Scientist: The target is a cupin domain-containing protein, possibly a single domain of it. Its site spans several strands, nearby loops and a helical stretch, and the binder is an 89-residue minibinder.

Target sequence: MSNTTPISFQELPSRQTVPGMTGRFIHGEQHTLAYWEAEAGTVLPVHQHPHEQMTYVLSGTLEMELNGVKHTLQAHDVVVIPPHTPHGGYAVTACRLIDSFAPVREDYK

Starting binder: GKGYRFKISEVSTGENDYAVFEVVIENVEDEEKQEIIEFILDRLEEEGVEAYVLNYWYEPDKKELVGEFVLYNAKDEDIFIEVLEEVVR

Predicted starting complex, target first:
């Protein structure tokens, strides 16, 4: 049985992670979606986790390091980040991003 | 559940820059994970250490809690280690 009532990210509480970056989170039974806003110049240190991640750039220019390889992502670019893959980011401009995670990111709850 | 042990490794550092540490805490039950992370962060705040947790997760088959912590000042590593030692007491 699914819940069909829509939820707006803008109604969810925001949480600052690294300086310059805030997130809002929605959790299903198997996935987490995160909506991120990052100021220009924001650095997300290289890290890894067991969750598979997909990063979709809604707006802005994001440099993303994946397994030590740098990529420049623009609006509407998407990348799949496999489990345990080292990754980090740098917001060249202000960015709005969607990340999906599977399984659920319990640390965001 | 008070038989915790920990391992720590530095992921990145820079002179006068932040440092990222990966901490593995062993012998943890799943329901303990949030309380342990909050304890560490509260203790760091009490010591005047600017820090946050970048992510954490639990590995049930190993009974391990893994967390990646950012210290805004890498010089605070010794205090961070002391706080981790409090967890395992």
């Amino acid at each position: 049985m699914s819940n069909t009532t829509p939820i707006s990210f803008q109604e969810l509480p925001s949480r600052q992670t690294v300086p310059g970056m805030t997130g809002r989170f929605i959790h299903g039974e198997q996935h987490t979606l995160a909506y991120w806003e990052a100021e220009a110049g924001t650095v997300l240190p290289v890290h890894q986790h067991p969750h598979e991640q997909m990063t979709y750039v809604l707006s802005g220019t994001l440099e993303m390091e994946l397994n030590g390889v740098k990529h420049t992502l623009q609006a509407h670019d998407v990348v799949v980040i496999p489990p345990h893959t080292p990754h980090g980011g740098y917001a060249v401009t202000a960015c709005r991003l969607i990340d999906s995670f599977a399984p659920v990111r319990e640390d965001y709850k | 559940g008070k038989g915790y042990r920990f391992k720590i490794s530095e992921v990145s550092t820079g002179e006068n820059d932040y440092a990222v540490f990966e901490v593995v805490i062993e012998n943890v039950e799943d329901e303990e994970k949030q309380e342990i992370i909050e304890f560490i962060l509260d203790r760091l705040e009490e010591e005047g250490v600017e820090a946050y947790v970048l992510n954490y997760w639990y590995e049930p088959d190993k009974k391990e809690l893994v967390g990646e912590f950012v210290l805004y000042n890498a010089k605070d590593e010794d205090i961070f280690i002391e706080v981790l030692e409090e967890v395992v007491r």

Colleague: The binder mainly uses its sheet, whose third strand meets target His47 through Pro50, and Asp107. All structures and outcomes here are computed, so experiments might show something different. Each design is compared with the reference, the best binder so far.

Scientist: Binder Tyr56 rests against target Asp107 and hydrogen-bonds to it through the backbone. What does Tyr56Lys do?

Colleague: It is predicted to impair binding, and no reliable pose emerges. Lysine might seem suited to this acidic patch, so the contacts don't explain the loss.

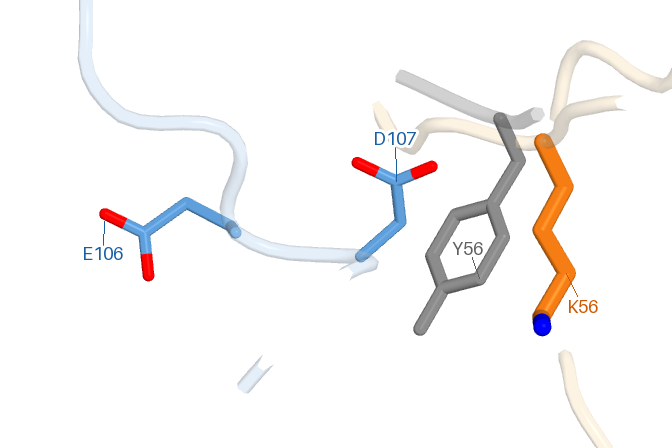
Tyr56Lys near target Glu106 and Asp107, with the old side chain gray, the new one orange and target residues blue. Throughout, dashed lines are the polar contacts of just the one model drawn; a bond that most other predictions lack is treated as absent in the text.

Scientist: And Asn55His? That asparagine hydrogen-bonds to the backbone of target Gln48.

Colleague: The design scores far below the reference, with its placement uncertain. A rigid ring may be too bulky so near the target's backbone.

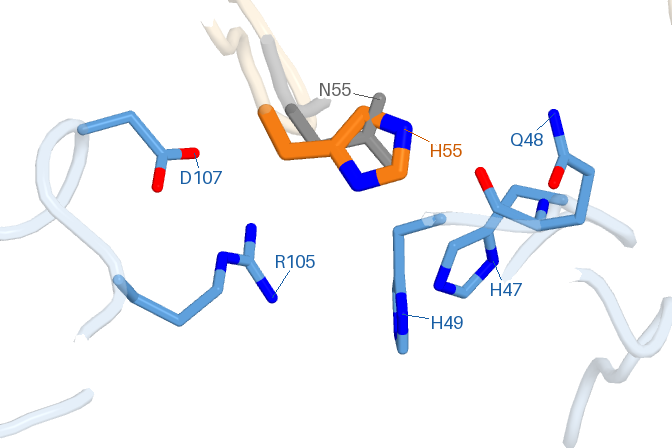
Asn55His beside target His47, Gln48 and His49.

Scientist: What about Leu54Lys+Tyr56Asn+Glu68Thr? Binder Leu54 and Glu68 touch target His47, Glu68 also bonds to target Gln48's backbone, and Tyr56 meets target Asp107.

Colleague: The calculation strongly disfavors it and finds no dependable pose. Burying a charge at binder position 54 could be costly, but the three effects can't be separated.

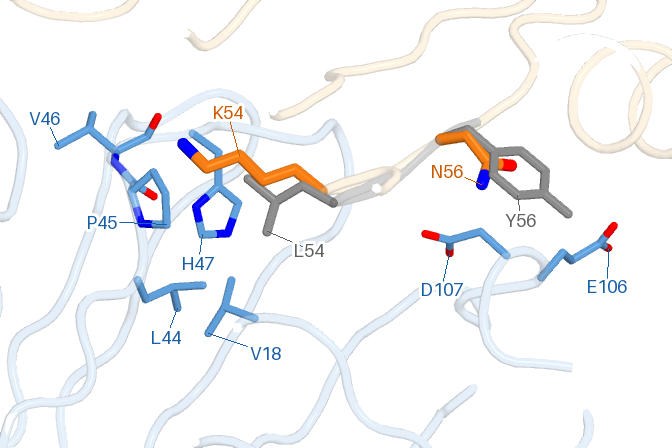
Leu54Lys and Tyr56Asn laid onto the reference pose, near target Pro45, His47 and Asp107.

Scientist: Suppose only the leucine against target His47 changes, with Leu54Ser?

Colleague: That is predicted to diminish binding sharply. The pose is unresolved, but small, polar serine probably loses the leucine's nonpolar packing.

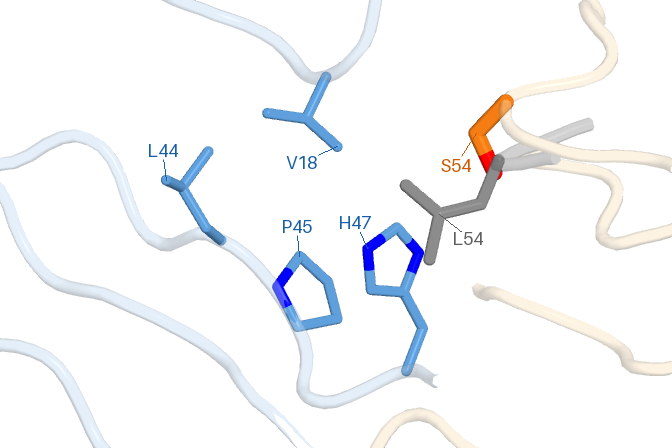
Leu54Ser near target Val18, Pro45 and His47.

Scientist: Tyr56Phe removes the hydroxyl from the residue against target Asp107. Does that matter?

Colleague: It scores about level, so the reference stays. Both Asp107 contacts persist, suggesting the hydroxyl is dispensable. Binder Ser12, Glu22 and Val70 pick up contacts without a net benefit.

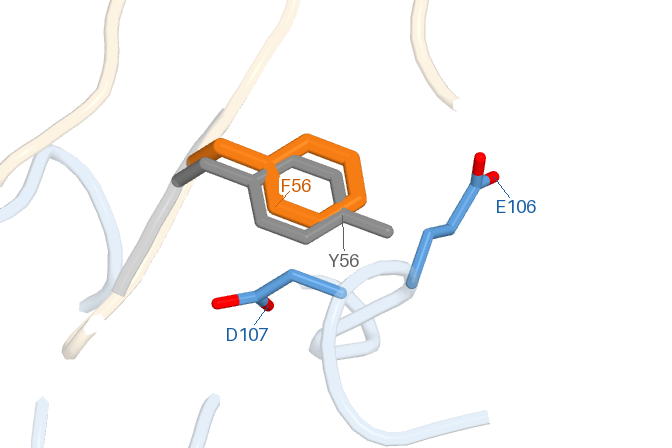
Tyr56Phe beside target Glu106 and Asp107.

Scientist: How does Tyr52Val+Asn55Leu+Glu68Lys fare? The tyrosine lies on target Thr17 and Val18, and the other two bond to target Gln48's backbone.

Colleague: It is far inferior by the score, with no trustworthy placement. Lost aromatic packing and disrupted hydrogen bonds could each contribute.

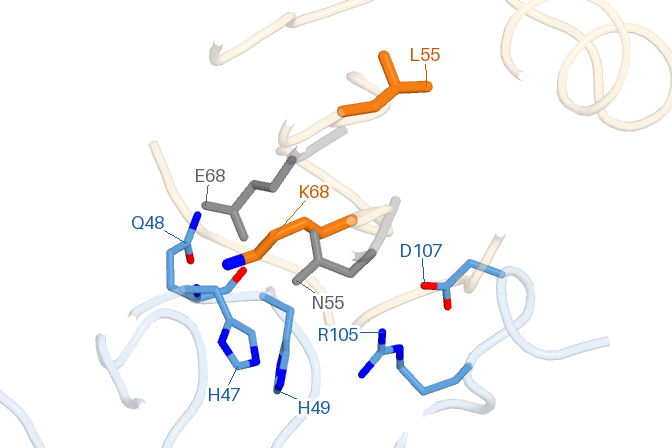
Glu68Lys and Asn55Leu laid onto the reference pose, near target His47, Gln48 and His49.

Scientist: What if Asn55Ser shortens the side chain bonded to target Gln48's backbone?

Colleague: That is predicted to improve binding, and it becomes the reference. Serine only grazes the target, but binder Glu22 now bonds to target Gln48, binder Glu68 leans on that same residue, and binder Leu54's backbone bonds to target Arg105. A smaller residue may let its neighbors settle in.

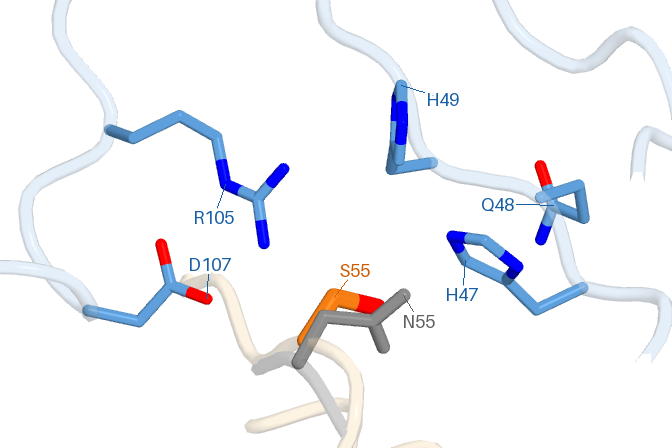
Asn55Ser among target Gln48, His49, Arg105 and Asp107.

Scientist: With Ser55 carried forward, what about Ser9Tyr, at a first-strand position lacking steady target contact?

Colleague: Predicted binding is essentially unchanged, and the substitution isn't kept. Tyrosine makes no lasting contact either.

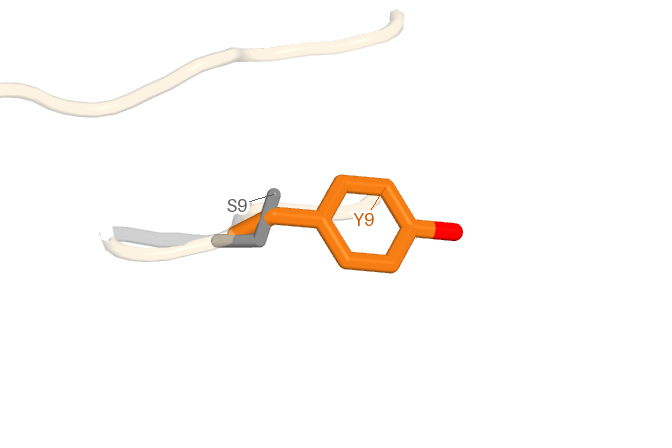
Ser9Tyr, with no target residue close enough to draw.

Scientist: Take Glu22Leu+Lys33Ala+Leu54Val. The glutamate bonds to target Gln48, the lysine forms a salt bridge from the binder's helix to target Glu106, and the leucine meets target Pro45, His47 and Arg105.

Colleague: This is predicted to impair binding severely, leaving the pose in doubt. Two polar partners disappear and a packing residue shrinks, so no single substitution can be blamed.

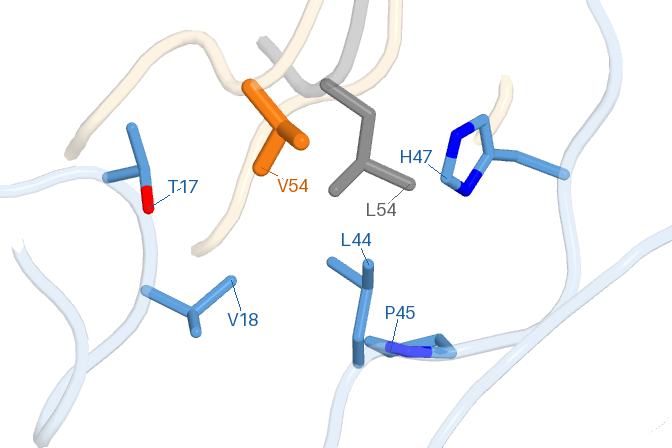
Leu54Val near target Val18, Pro45 and His47.

Scientist: And Tyr18Phe+Lys33Asn+Glu68Lys? The tyrosine covers target Pro45, the lysine pairs with target Glu106, and the glutamate engages target His47 and Gln48.

Colleague: It scores far below the reference and has no convincing pose. Both designs containing Glu68Lys fare badly, though neither isolates it.

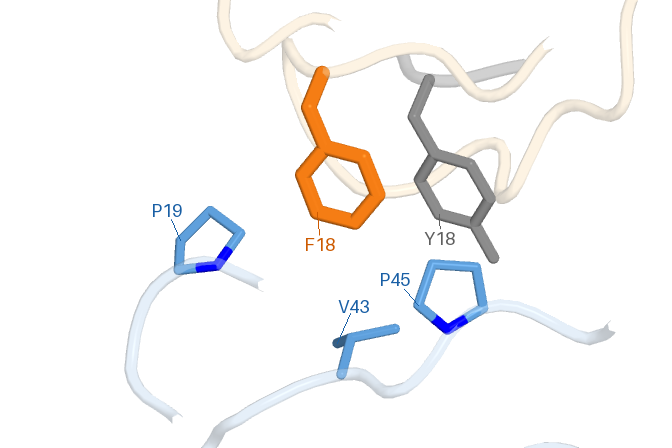
Tyr18Phe near target Pro19, Val43 and Pro45.

Scientist: Binder Glu68, on the fourth strand, touches target His47 and Gln48 and bonds to the latter's backbone. What does Glu68Asn do?

Colleague: It is predicted to boost binding greatly and becomes the reference. Asparagine keeps the His47 packing and the backbone bond, while binder Ser12 and Ser55 gain bonds to the backbones of target Val46 and Gln48, respectively. A shorter, neutral amide probably fits closely without the cost of burying a charge.

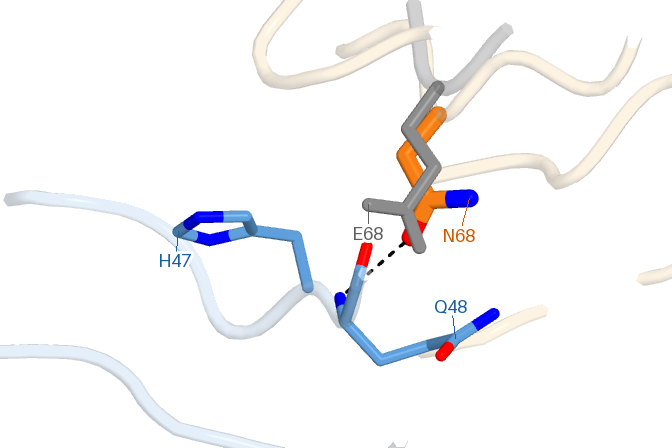
Glu68Asn beside target His47 and Gln48.

Scientist: Binder Phe6, on the first strand, has no stable target contact. What comes of Phe6Tyr?

Colleague: The calculation has no real preference, so phenylalanine stays. The added hydroxyl finds no steady partner on the target.

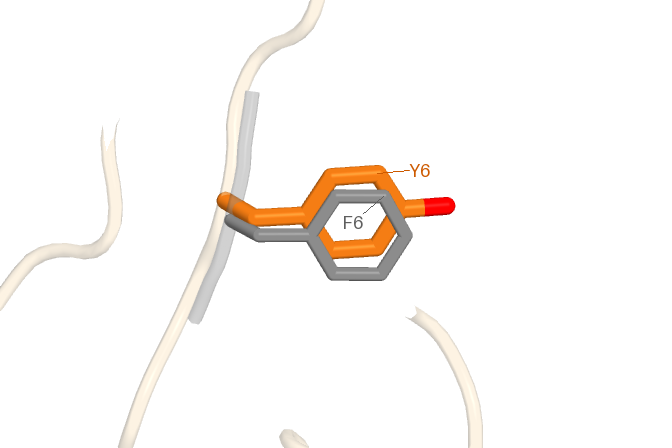
Phe6Tyr, with no target residue near enough to show.

Scientist: Binder Ser55 now bonds to target Gln48's backbone and touches target His49. How about Ser55Tyr?

Colleague: It is heavily disfavored by the calculation, with no reliable placement. As with histidine, the ring probably crowds a tight space.

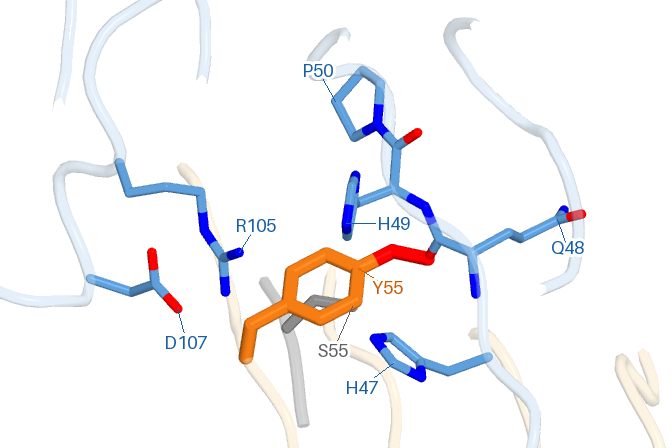
Ser55Tyr among target Gln48, His49, Pro50 and Asp107.

Scientist: Consider Asp17Gly+Tyr56Asn+Tyr72Met. In the binder, Asp17 has no steady contact, Tyr56 meets target Asp107, and the loop residue Tyr72 lies against target Pro19.

Colleague: This is superior by the score, and all three carry forward. Asn56 keeps both Asp107 contacts, Gly17 and Met72 make no steady ones, and binder Tyr18 gains a bond to target Val46's backbone. The binder may seat slightly differently, but which substitution helps is unclear.

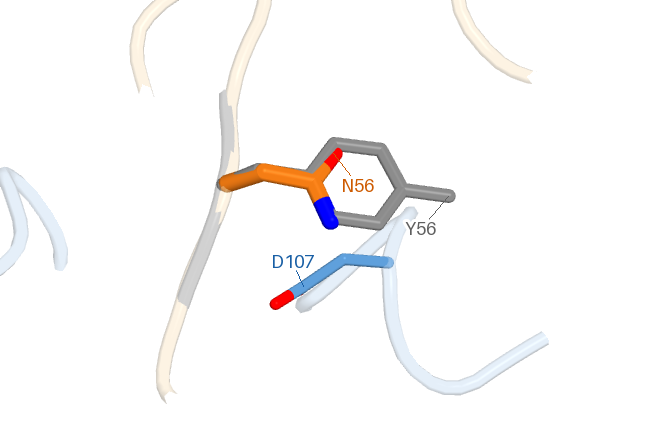
Tyr56Asn beside target Asp107.

Scientist: What of Leu54Met? The leucine sits against target Pro45 and His47, with its backbone bonded to target Arg105.

Colleague: It scores about the same, so leucine remains. Methionine preserves those contacts and reaches target Val18, while binder Val11 and Val20 meet target His47. Either sizable nonpolar side chain seems adequate.

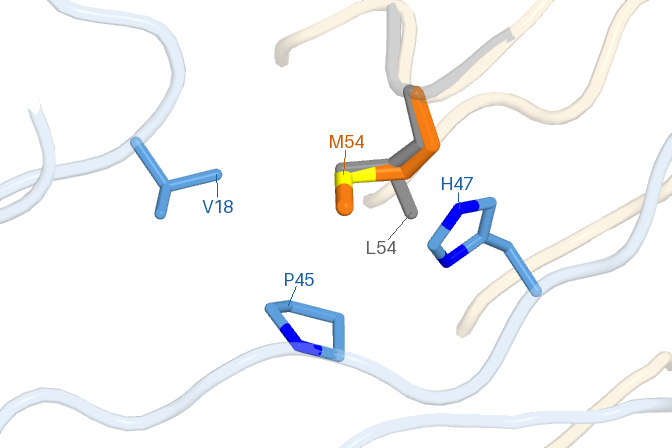
Leu54Met near target Val18, Pro45 and His47.

Scientist: Binder Asn68 touches target His47 and bonds to target Gln48's backbone. What does reverting it, Asn68Glu, do in this setting?

Colleague: It is predicted to diminish binding. Glutamate keeps both contacts and adds packing against Gln48, so its charge or length is the likelier problem.

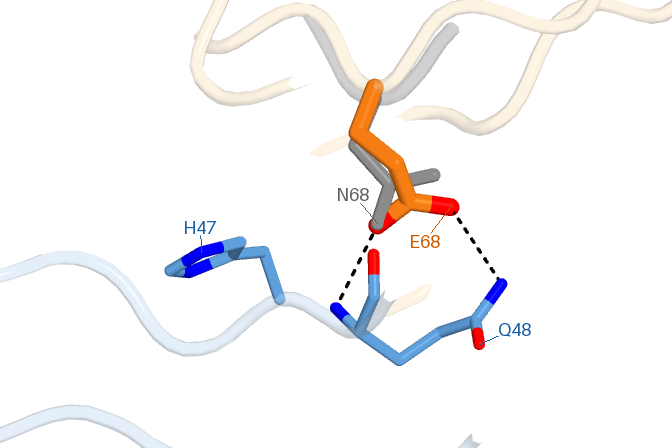
Asn68Glu beside target His47 and Gln48.

Scientist: And Asn68Phe, replacing that same hydrogen-bonding amide with a ring?

Colleague: That scores below the reference. Phenylalanine contacts target His47 and Gln48 but loses the backbone bond, and binder Ser12 and Tyr18 lose theirs to target Val46. New contacts with target Gln16, Pro19 and Pro45 apparently don't compensate.

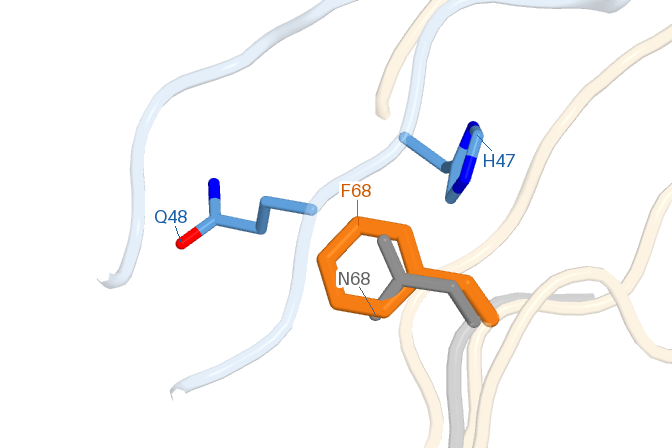
Asn68Phe beside target His47 and Gln48.

Scientist: Binder Asn56 has packing and a backbone bond with target Asp107. What happens with Asn56Trp?

Colleague: Predicted binding holds about steady, and the reference stands. Both contacts survive, and binder Lys33 regains its salt bridge to target Glu106. A bond made through the backbone may explain why quite different side chains serve here, though not why lysine fares poorly.

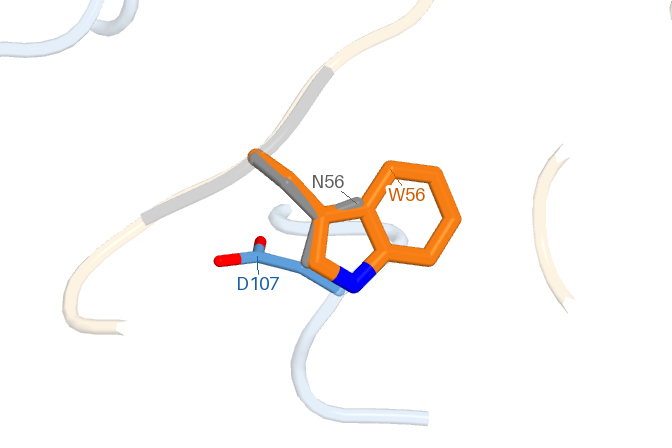
Asn56Trp beside target Asp107.

Scientist: Which design is best overall?

Colleague: The one carrying Asp17Gly+Asn55Ser+Tyr56Asn+Glu68Asn+Tyr72Met. It scores far above the start, and its interface is predicted with confidence.

Final binder: GKGYRFKISEVSTGENGYAVFEVVIENVEDEEKQEIIEFILDRLEEEGVEAYVLSNWYEPDKKELVGNFVLMNAKDEDIFIEVLEEVVR

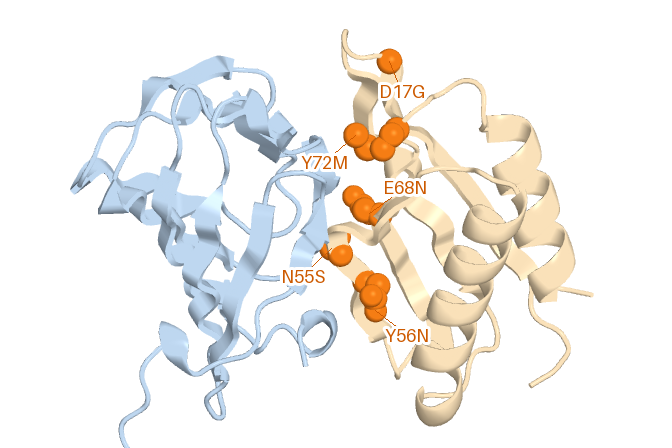
The whole final complex, with the target pale blue, the binder pale orange and side chains that differ from the start as orange spheres.

Scientist: So what does this target want from a binder?

Colleague: The predictions favor a sheet that hydrogen-bonds to the target's backbone at Val46 and Gln48. On the binder, that means a small polar residue at 55, with serine the best tried, and a short neutral amide at 68, supported by Ser12 and Tyr18. Binder position 54 suits leucine or methionine against target Pro45 and His47. Position 56 holds target Asp107 through a backbone bond and accepts aromatics or, in the final setting, asparagine.

Around these, binder Glu22 bonds to target Gln48, binder Tyr52 covers target Val18 and Pro19, binder Trp57 lies along target Gln48 through Pro50, and binder Val70 meets target Pro45, though no design isolates their contributions. The predictions argue against rings at binder position 55, serine at 54, lysine at 56, and glutamate or phenylalanine at 68.